# Substitutions in a nanobody against a Comamonadaceae transmembrane protein

The target is a transmembrane protein from Comamonadaceae, possibly a single domain of it.

Target sequence: MRRRNSSSAGVAVLAALAACSPVFNWRDVPLGDGLLALLPCKPDRAQRDVDLAGRTVSLEMAGCAAGDATFAVARMDGGSSPAEAQQRMEAWRASARAPWRARGQVQETPGRVPGAAQVPASVDLVADGDTGSSTGVQQASMRWFARADGAGRYTLYQATVLGRPSDAQALETFWEGLRLR

Starting nanobody, numbered sequentially: DVQLVESGGGLVQAGGSLRVSCAASGRTLSKYEMGWFRQAPGKEREFVAAIDLILFLPYYADSVKGRFTISRDSAKNTVYLQMNSLKPEDTAVYYCAAPDAKKWNIEKPESETLYWGQGTQVTVSS

In silico complex, binder last:
């Protein structure tokens, strides 16, 4: 009656399975008053001043890493006119695009985020990295969009997935989870 | 387990330009920032510039805004500092830095540890 099992091995296998937590644990993450994002993990948050085409702008961020990728949303003040918002959005996209343009693998397409301002228009960007021996980032997926409030003030957003998630469905979950309020 | 390798320092006359670079290796997909600090003789090490590795947005110390530009090549995991309109007070050892963990605040680290390169000397003669 000692079924000597490979109980150690069996228990180790079961313990390994029991120790495997969900890689993605999606939850609502507010970013300011205007955006509710869906992130796959408990977010880290930060705020800092950044340079945007010679202008200092306060940037608020939330993000976390899961499944071999980093998921983040950020917001900045877009000013009080469509023209100002457009100029700031263009500068933001240009800064974010610059690390990738030498590689020839950047694709921009019109974006769609329900409720987003029409000016500045929403833009999606996918950058595919060099697959050689470099330790650089292999892929980035980015989305810019804006919210205009009832007082004519603009907030600009960037949503980013850095790397390739281990579950391809995670990209769709993240993008569809972006909700302007 | 991050290694930072700086290059490009040297001697330049005031008003001149110089570009330094920093290559990072190791497990760096989770690094949120890389940046530059400098230390002049007899002074404390001070922040110069950093770039967000997720949002790709730079930020600068007031003393270098408009003169220095930080940029990144994501394929090489390399950060550059282009220094223009150099002044004698820019003379210092320039250090590349990256956070030890997934931190977004290189300028004011919340953790006690940054990875540092060995530094590269920049000398600006008057």

All structures and changes in binding described here are computed predictions, unconfirmed by measurement.

## Leu53→Tyr

In the starting design, our first template, CDR2 residue Leu53 only grazes target Leu162. Tyrosine here is predicted to leave binding about unchanged, so the template stays. The ring reaches target Trp100, Val137 and Leu162, but nanobody Trp104 loses its backbone hydrogen bond to target Arg48, which may cancel the gain.

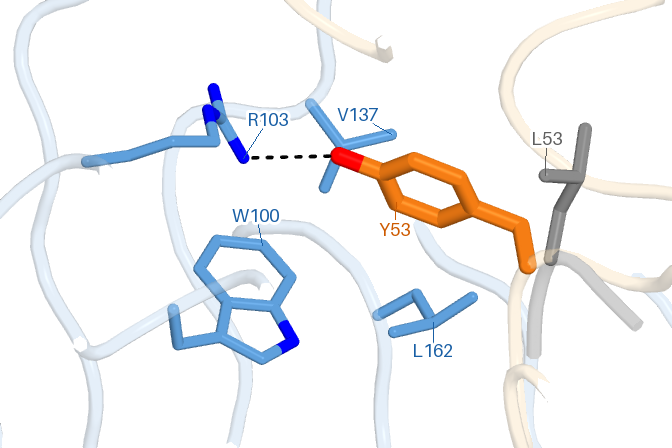
Leu53→Tyr beside target Trp100, Val137 and Leu162, with the old side chain gray, the new one orange and target residues blue. Throughout, dashed lines are the polar contacts of just the one model drawn; the discussion ignores those that don't recur across predictions.

## Leu55→Tyr + Leu57→Arg

Both leucines lie in CDR2: Leu55 against target Leu59, Met61, Ala74 and Gln158, and Leu57 against target Val50 and Trp92. The variant is predicted to bind far worse and has no reliable placement on the target. This largely nonpolar surface may tolerate neither a bulky ring nor a charge, though the two effects cannot be separated.

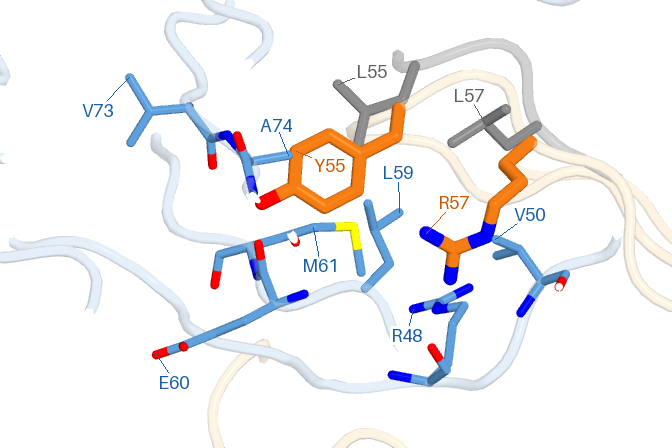
Leu55→Tyr + Leu57→Arg laid onto the template's pose, near target Val50, Leu59, Met61 and Ala74.

## Ala101→Phe

Ala101, in CDR3, has no lasting contact with the target. Phenylalanine is expected to help, and this variant becomes the template. Its ring rests on target Ala65, probably covering nonpolar surface that the short alanine could not reach.

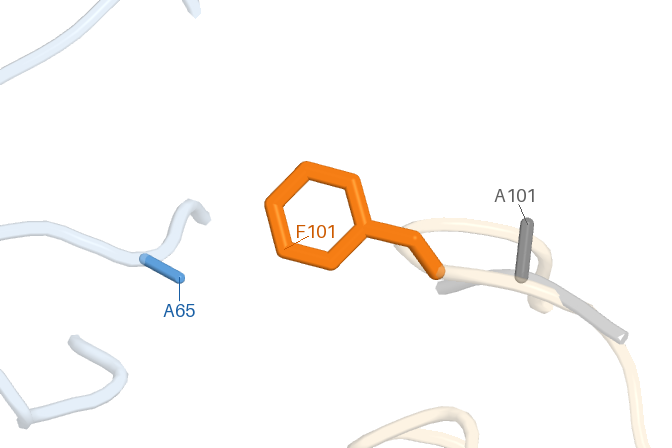
Ala101→Phe beside target Ala65.

## Leu55→Ile + Trp104→Gly

Leu55 touches target Leu59, Met61, Ala74 and Gln158. Trp104, in CDR3, covers target Ala46, Met61, Ala62 and Gly63, and hydrogen-bonds through backbone to Arg48. The pair is computed to be unfavorable. Ile55 keeps leucine's partners except Ala74, while Gly104 holds no stable contact, making the missing indole ring the likelier cause. Nanobody Lys76 also ends up near the like charge of target Arg103.

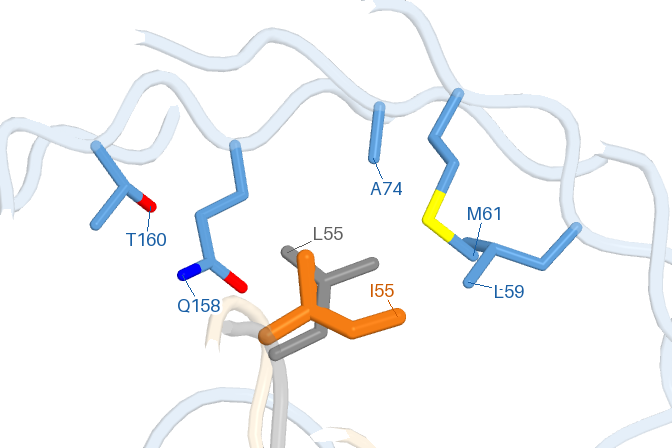
Leu55→Ile with target Leu59, Met61, Ala74 and Gln158.

## Leu29→Ser + Lys102→Thr

Leu29 in CDR1 makes no consistent target contact, and Lys102 in CDR3 just brushes target Asp44. Together the substitutions are expected to hurt. Neither position changes its contacts. Elsewhere, nanobody Asp52 gains a salt bridge to target Arg48, and nanobody Tyr32 leaves target Thr70. These shifts offer no clear explanation.

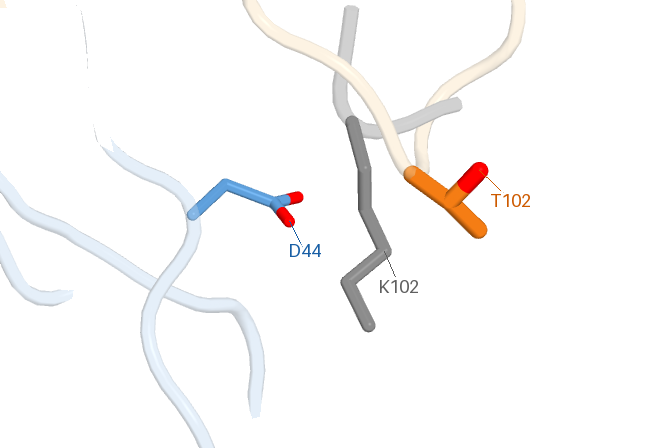
Lys102→Thr near target Asp44.

## Leu57→Gly + Asp100→Gly

Leu57 sits against target Val50, Leu59 and Trp92, whereas CDR3 residue Asp100 has no regular partner on the target. Predicted binding is far worse, and no dependable pose emerges. Losing leucine's hydrophobic packing could be responsible, as could the flexibility that glycine brings to both loops.

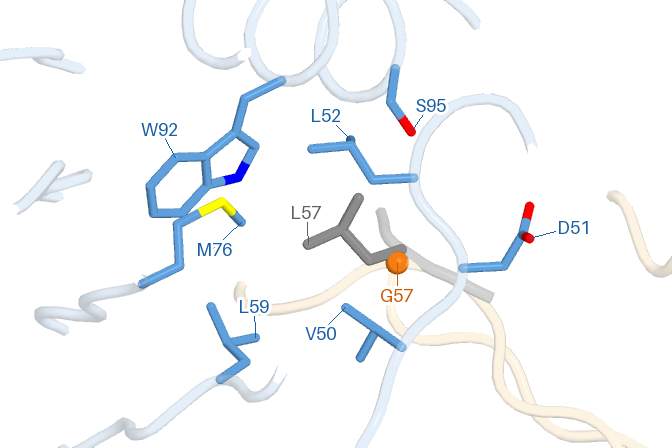
Leu57→Gly laid onto the template's pose, among target Val50, Leu59 and Trp92.

## Trp104→Gly

This variant changes only Trp104, whose ring spans target Ala46, Met61, Ala62 and Gly63. The substitution is computed to be strongly unfavorable. The backbone hydrogen bond to target Arg48 survives but the packing disappears, suggesting that the ring is what matters. Since the same template fares less badly when Ile55 accompanies Gly104, isoleucine probably did not cause that earlier loss.

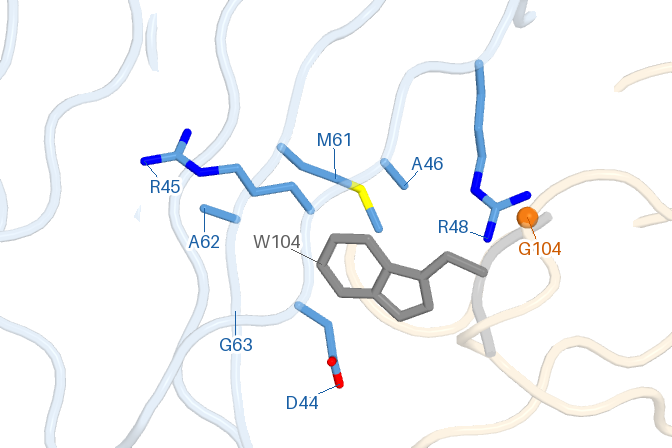
Trp104→Gly beside target Ala46, Arg48, Met61, Ala62 and Gly63.

## Glu33→Trp + Tyr59→Trp

Glu33 in CDR1 forms a salt bridge with target Arg48. Tyr59 in CDR2 hydrogen-bonds to that arginine and leans on it and on target Val50. The computed effect is roughly neutral, and the template is kept. Trp33 makes no lasting contact, while Trp59 preserves the packing without the hydrogen bond. These polar links to Arg48 therefore seem dispensable, at least with an aromatic ring at 59.

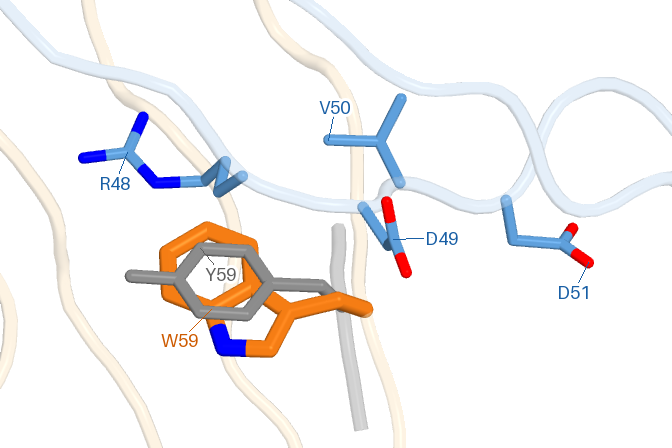
Tyr59→Trp against target Arg48 and Val50.

## Gly26→Asn + Asp52→Glu

Gly26 in CDR1 does not engage the target, and Asp52 in CDR2 lightly touches target Met61. This variant is predicted to bind much worse. Asn26 remains free, Glu52 presses on Met61, and nanobody Tyr32 and Trp104 lose target Thr70 and Ala62, respectively. The longer acid may crowd a nonpolar spot, but replacing glycine could also strain CDR1.

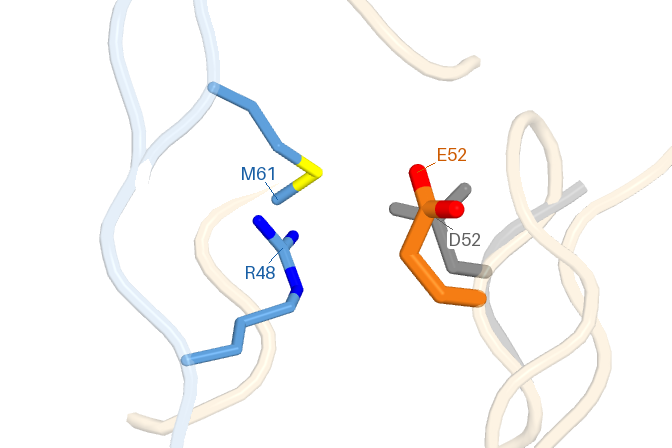
Asp52→Glu near target Arg48 and Met61.

## Tyr59→Thr + Trp104→Tyr

Tyr59 lies on target Arg48 and Val50, and Trp104 on the target patch from Ala46 across to Gly63. Replacing both is expected to hurt severely. Thr59 trades its packing for a hydrogen bond to the backbone of target Asp49, and Tyr104 merely skims target Ala46 and Arg48. The new bond apparently cannot make up for lost aromatic packing at the two sites.

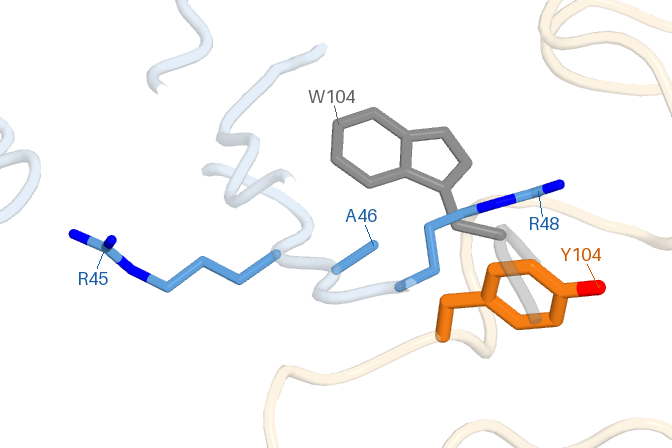
Trp104→Tyr near target Ala46 and Arg48, with the template laid onto the variant's pose.

## Leu55→Ile + Lys108→Asp

Leu55 contacts target Leu59, Met61, Ala74 and Gln158, while Lys108 in CDR3 has no stable contact. The combination is predicted to bind better and becomes the template. Ile55 retains those partners and adds packing and a backbone hydrogen bond with target Trp92. Asp108 still makes no lasting contact. Isoleucine's branched shape may fit more snugly, though the charge reversal could contribute indirectly.

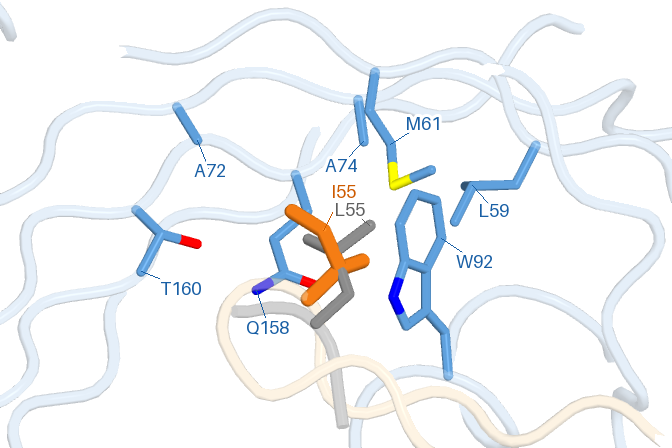
Leu55→Ile with target Leu59, Met61, Ala74, Trp92 and Gln158.

## Leu57→Gly

Here the only change is to Leu57, which nestles against target Val50, Leu59 and Trp92. The result is computed to be highly unfavorable. Gly57 scarcely meets target Ser95, and the nanobody shifts: its Phe56 abandons target Ala96, Pro99 and Trp100 for Val50 and Leu52. Leucine thus appears to hold the neighboring loop residues in register.

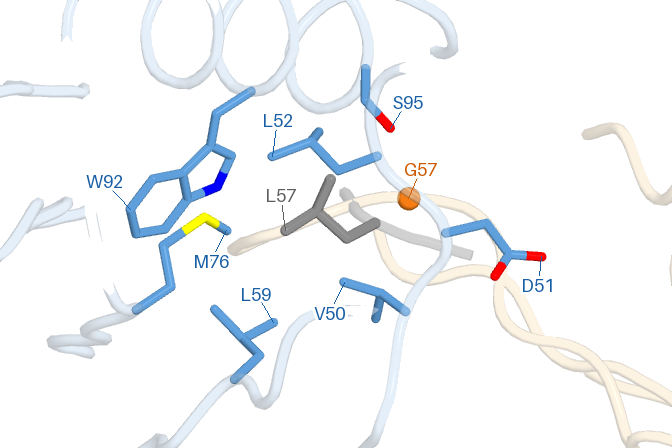
Leu57→Gly among target Val50, Leu59, Trp92 and Ser95.

## Ile55→Asn + Phe56→Pro

Ile55 occupies the site between target Leu59, Met61, Ala74, Trp92 and Gln158. Its neighbor Phe56 touches target Ala96, Pro99, Trp100, Met142 and Leu162, with a backbone hydrogen bond to Ser95. Binding is predicted to be worse. Asn55 keeps only Leu59 and Met61, Pro56 only Ala96 and Pro99, and both backbone bonds vanish. Asparagine is probably too polar, and proline lacks both the aromatic ring and a backbone NH.

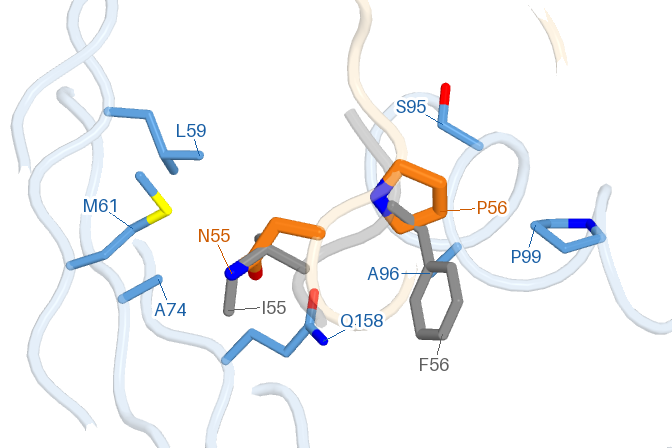
Ile55→Asn + Phe56→Pro with target Leu59, Met61, Ala96 and Pro99.

## Trp104→Gly in the Ile55 template

Trp104 now also reaches target Asp44 and Arg45, and makes backbone hydrogen bonds to Asp44 and Arg48. Glycine is expected to hurt badly. It barely reaches Arg48, and nanobody Ile55 and Leu57 lose target Ala74 and Leu59, respectively. The indole may therefore help seat CDR2 as well.

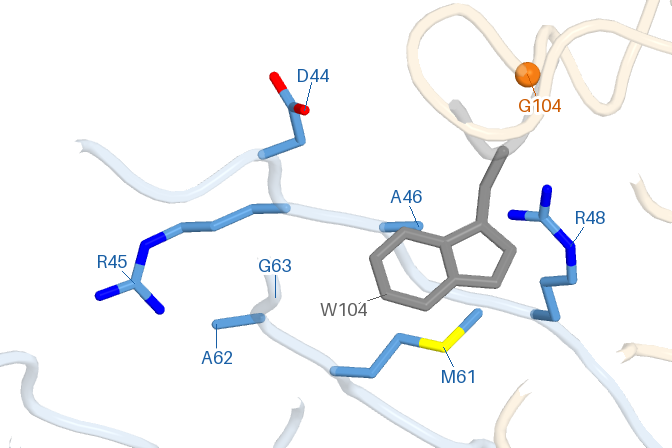
Trp104→Gly beside target Asp44, Arg45, Ala46, Arg48 and Met61.

## Lys103→Gly

Lys103 in CDR3 has only glancing contact with target Asp44. Glycine here is computed to be unfavorable. That faint contact persists, and nanobody Tyr32 gains a hydrogen bond to Asp44. However, nanobody Trp104 loses its own bond to Asp44, and Lys102 comes off target Ala65. A looser loop may position these neighbors less well.

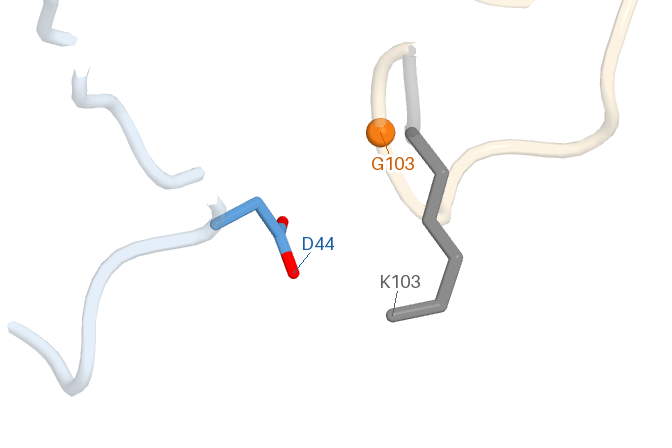
Lys103→Gly near target Asp44.

## Leu57→Phe

Leu57, packed against target Val50, Leu59 and Trp92, is exchanged for an aromatic residue. The variant is predicted to bind far worse. Phe57 adds target Leu52, Met76 and Ser95, but nanobody Pro58 loses its backbone hydrogen bond to target Asp51, and nanobody Tyr60 also leaves that residue. The larger ring seems to lever the loop away, despite touching more of the target.

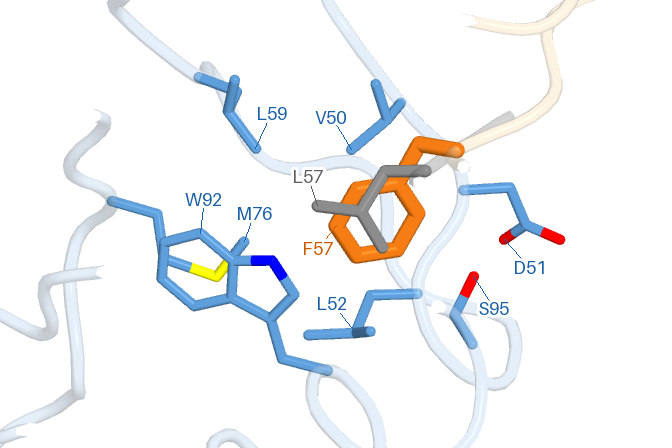
Leu57→Phe among target Val50, Asp51, Leu52, Leu59, Met76 and Trp92.

## What the predictions favor

The best design carries Leu55→Ile + Ala101→Phe + Lys108→Asp. It has a confidently modelled interface and is predicted to bind far better than the starting nanobody.

Final sequence: DVQLVESGGGLVQAGGSLRVSCAASGRTLSKYEMGWFRQAPGKEREFVAAIDLIIFLPYYADSVKGRFTISRDSAKNTVYLQMNSLKPEDTAVYYCAAPDFKKWNIEDPESETLYWGQGTQVTVSS

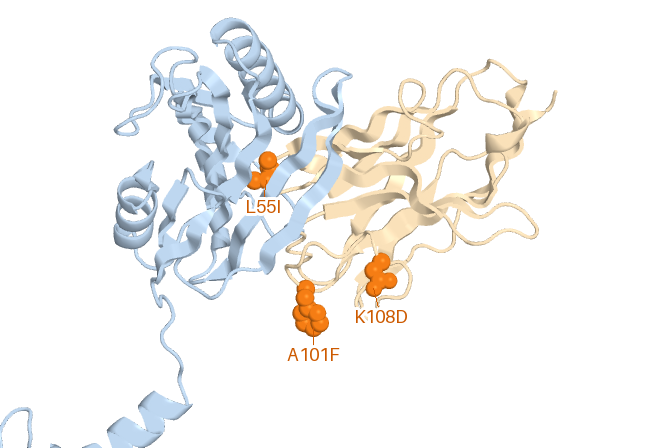
The final complex, with the target pale blue, the nanobody pale orange and side chains that differ from the start as orange spheres.

The predictions favor a hydrophobic CDR2 tip, with Ile54 on target Thr70, Ala72, Thr160 and Leu162, a branched aliphatic residue at 55 by target Met61 and Trp92, and Phe56 against the target helix bearing Ala96 and Trp100. Position 57 prefers leucine, with glycine apparently too small and phenylalanine too large. Pro58 pairs with the backbone of target Asp51, and an aromatic residue at 59 suits target Arg48 and Val50.

In CDR3, the models favor tryptophan at 104, spread over target Ala46 and Met61 to Gly63. Phenylalanine at 101 is also favored, although its contact with target Ala65 is not evident in the final model.

They argue against glycine at 57, 103 or 104, against polar or charged residues in the CDR2 tip (tested only in pairs), and against added bulk that costs backbone hydrogen bonds.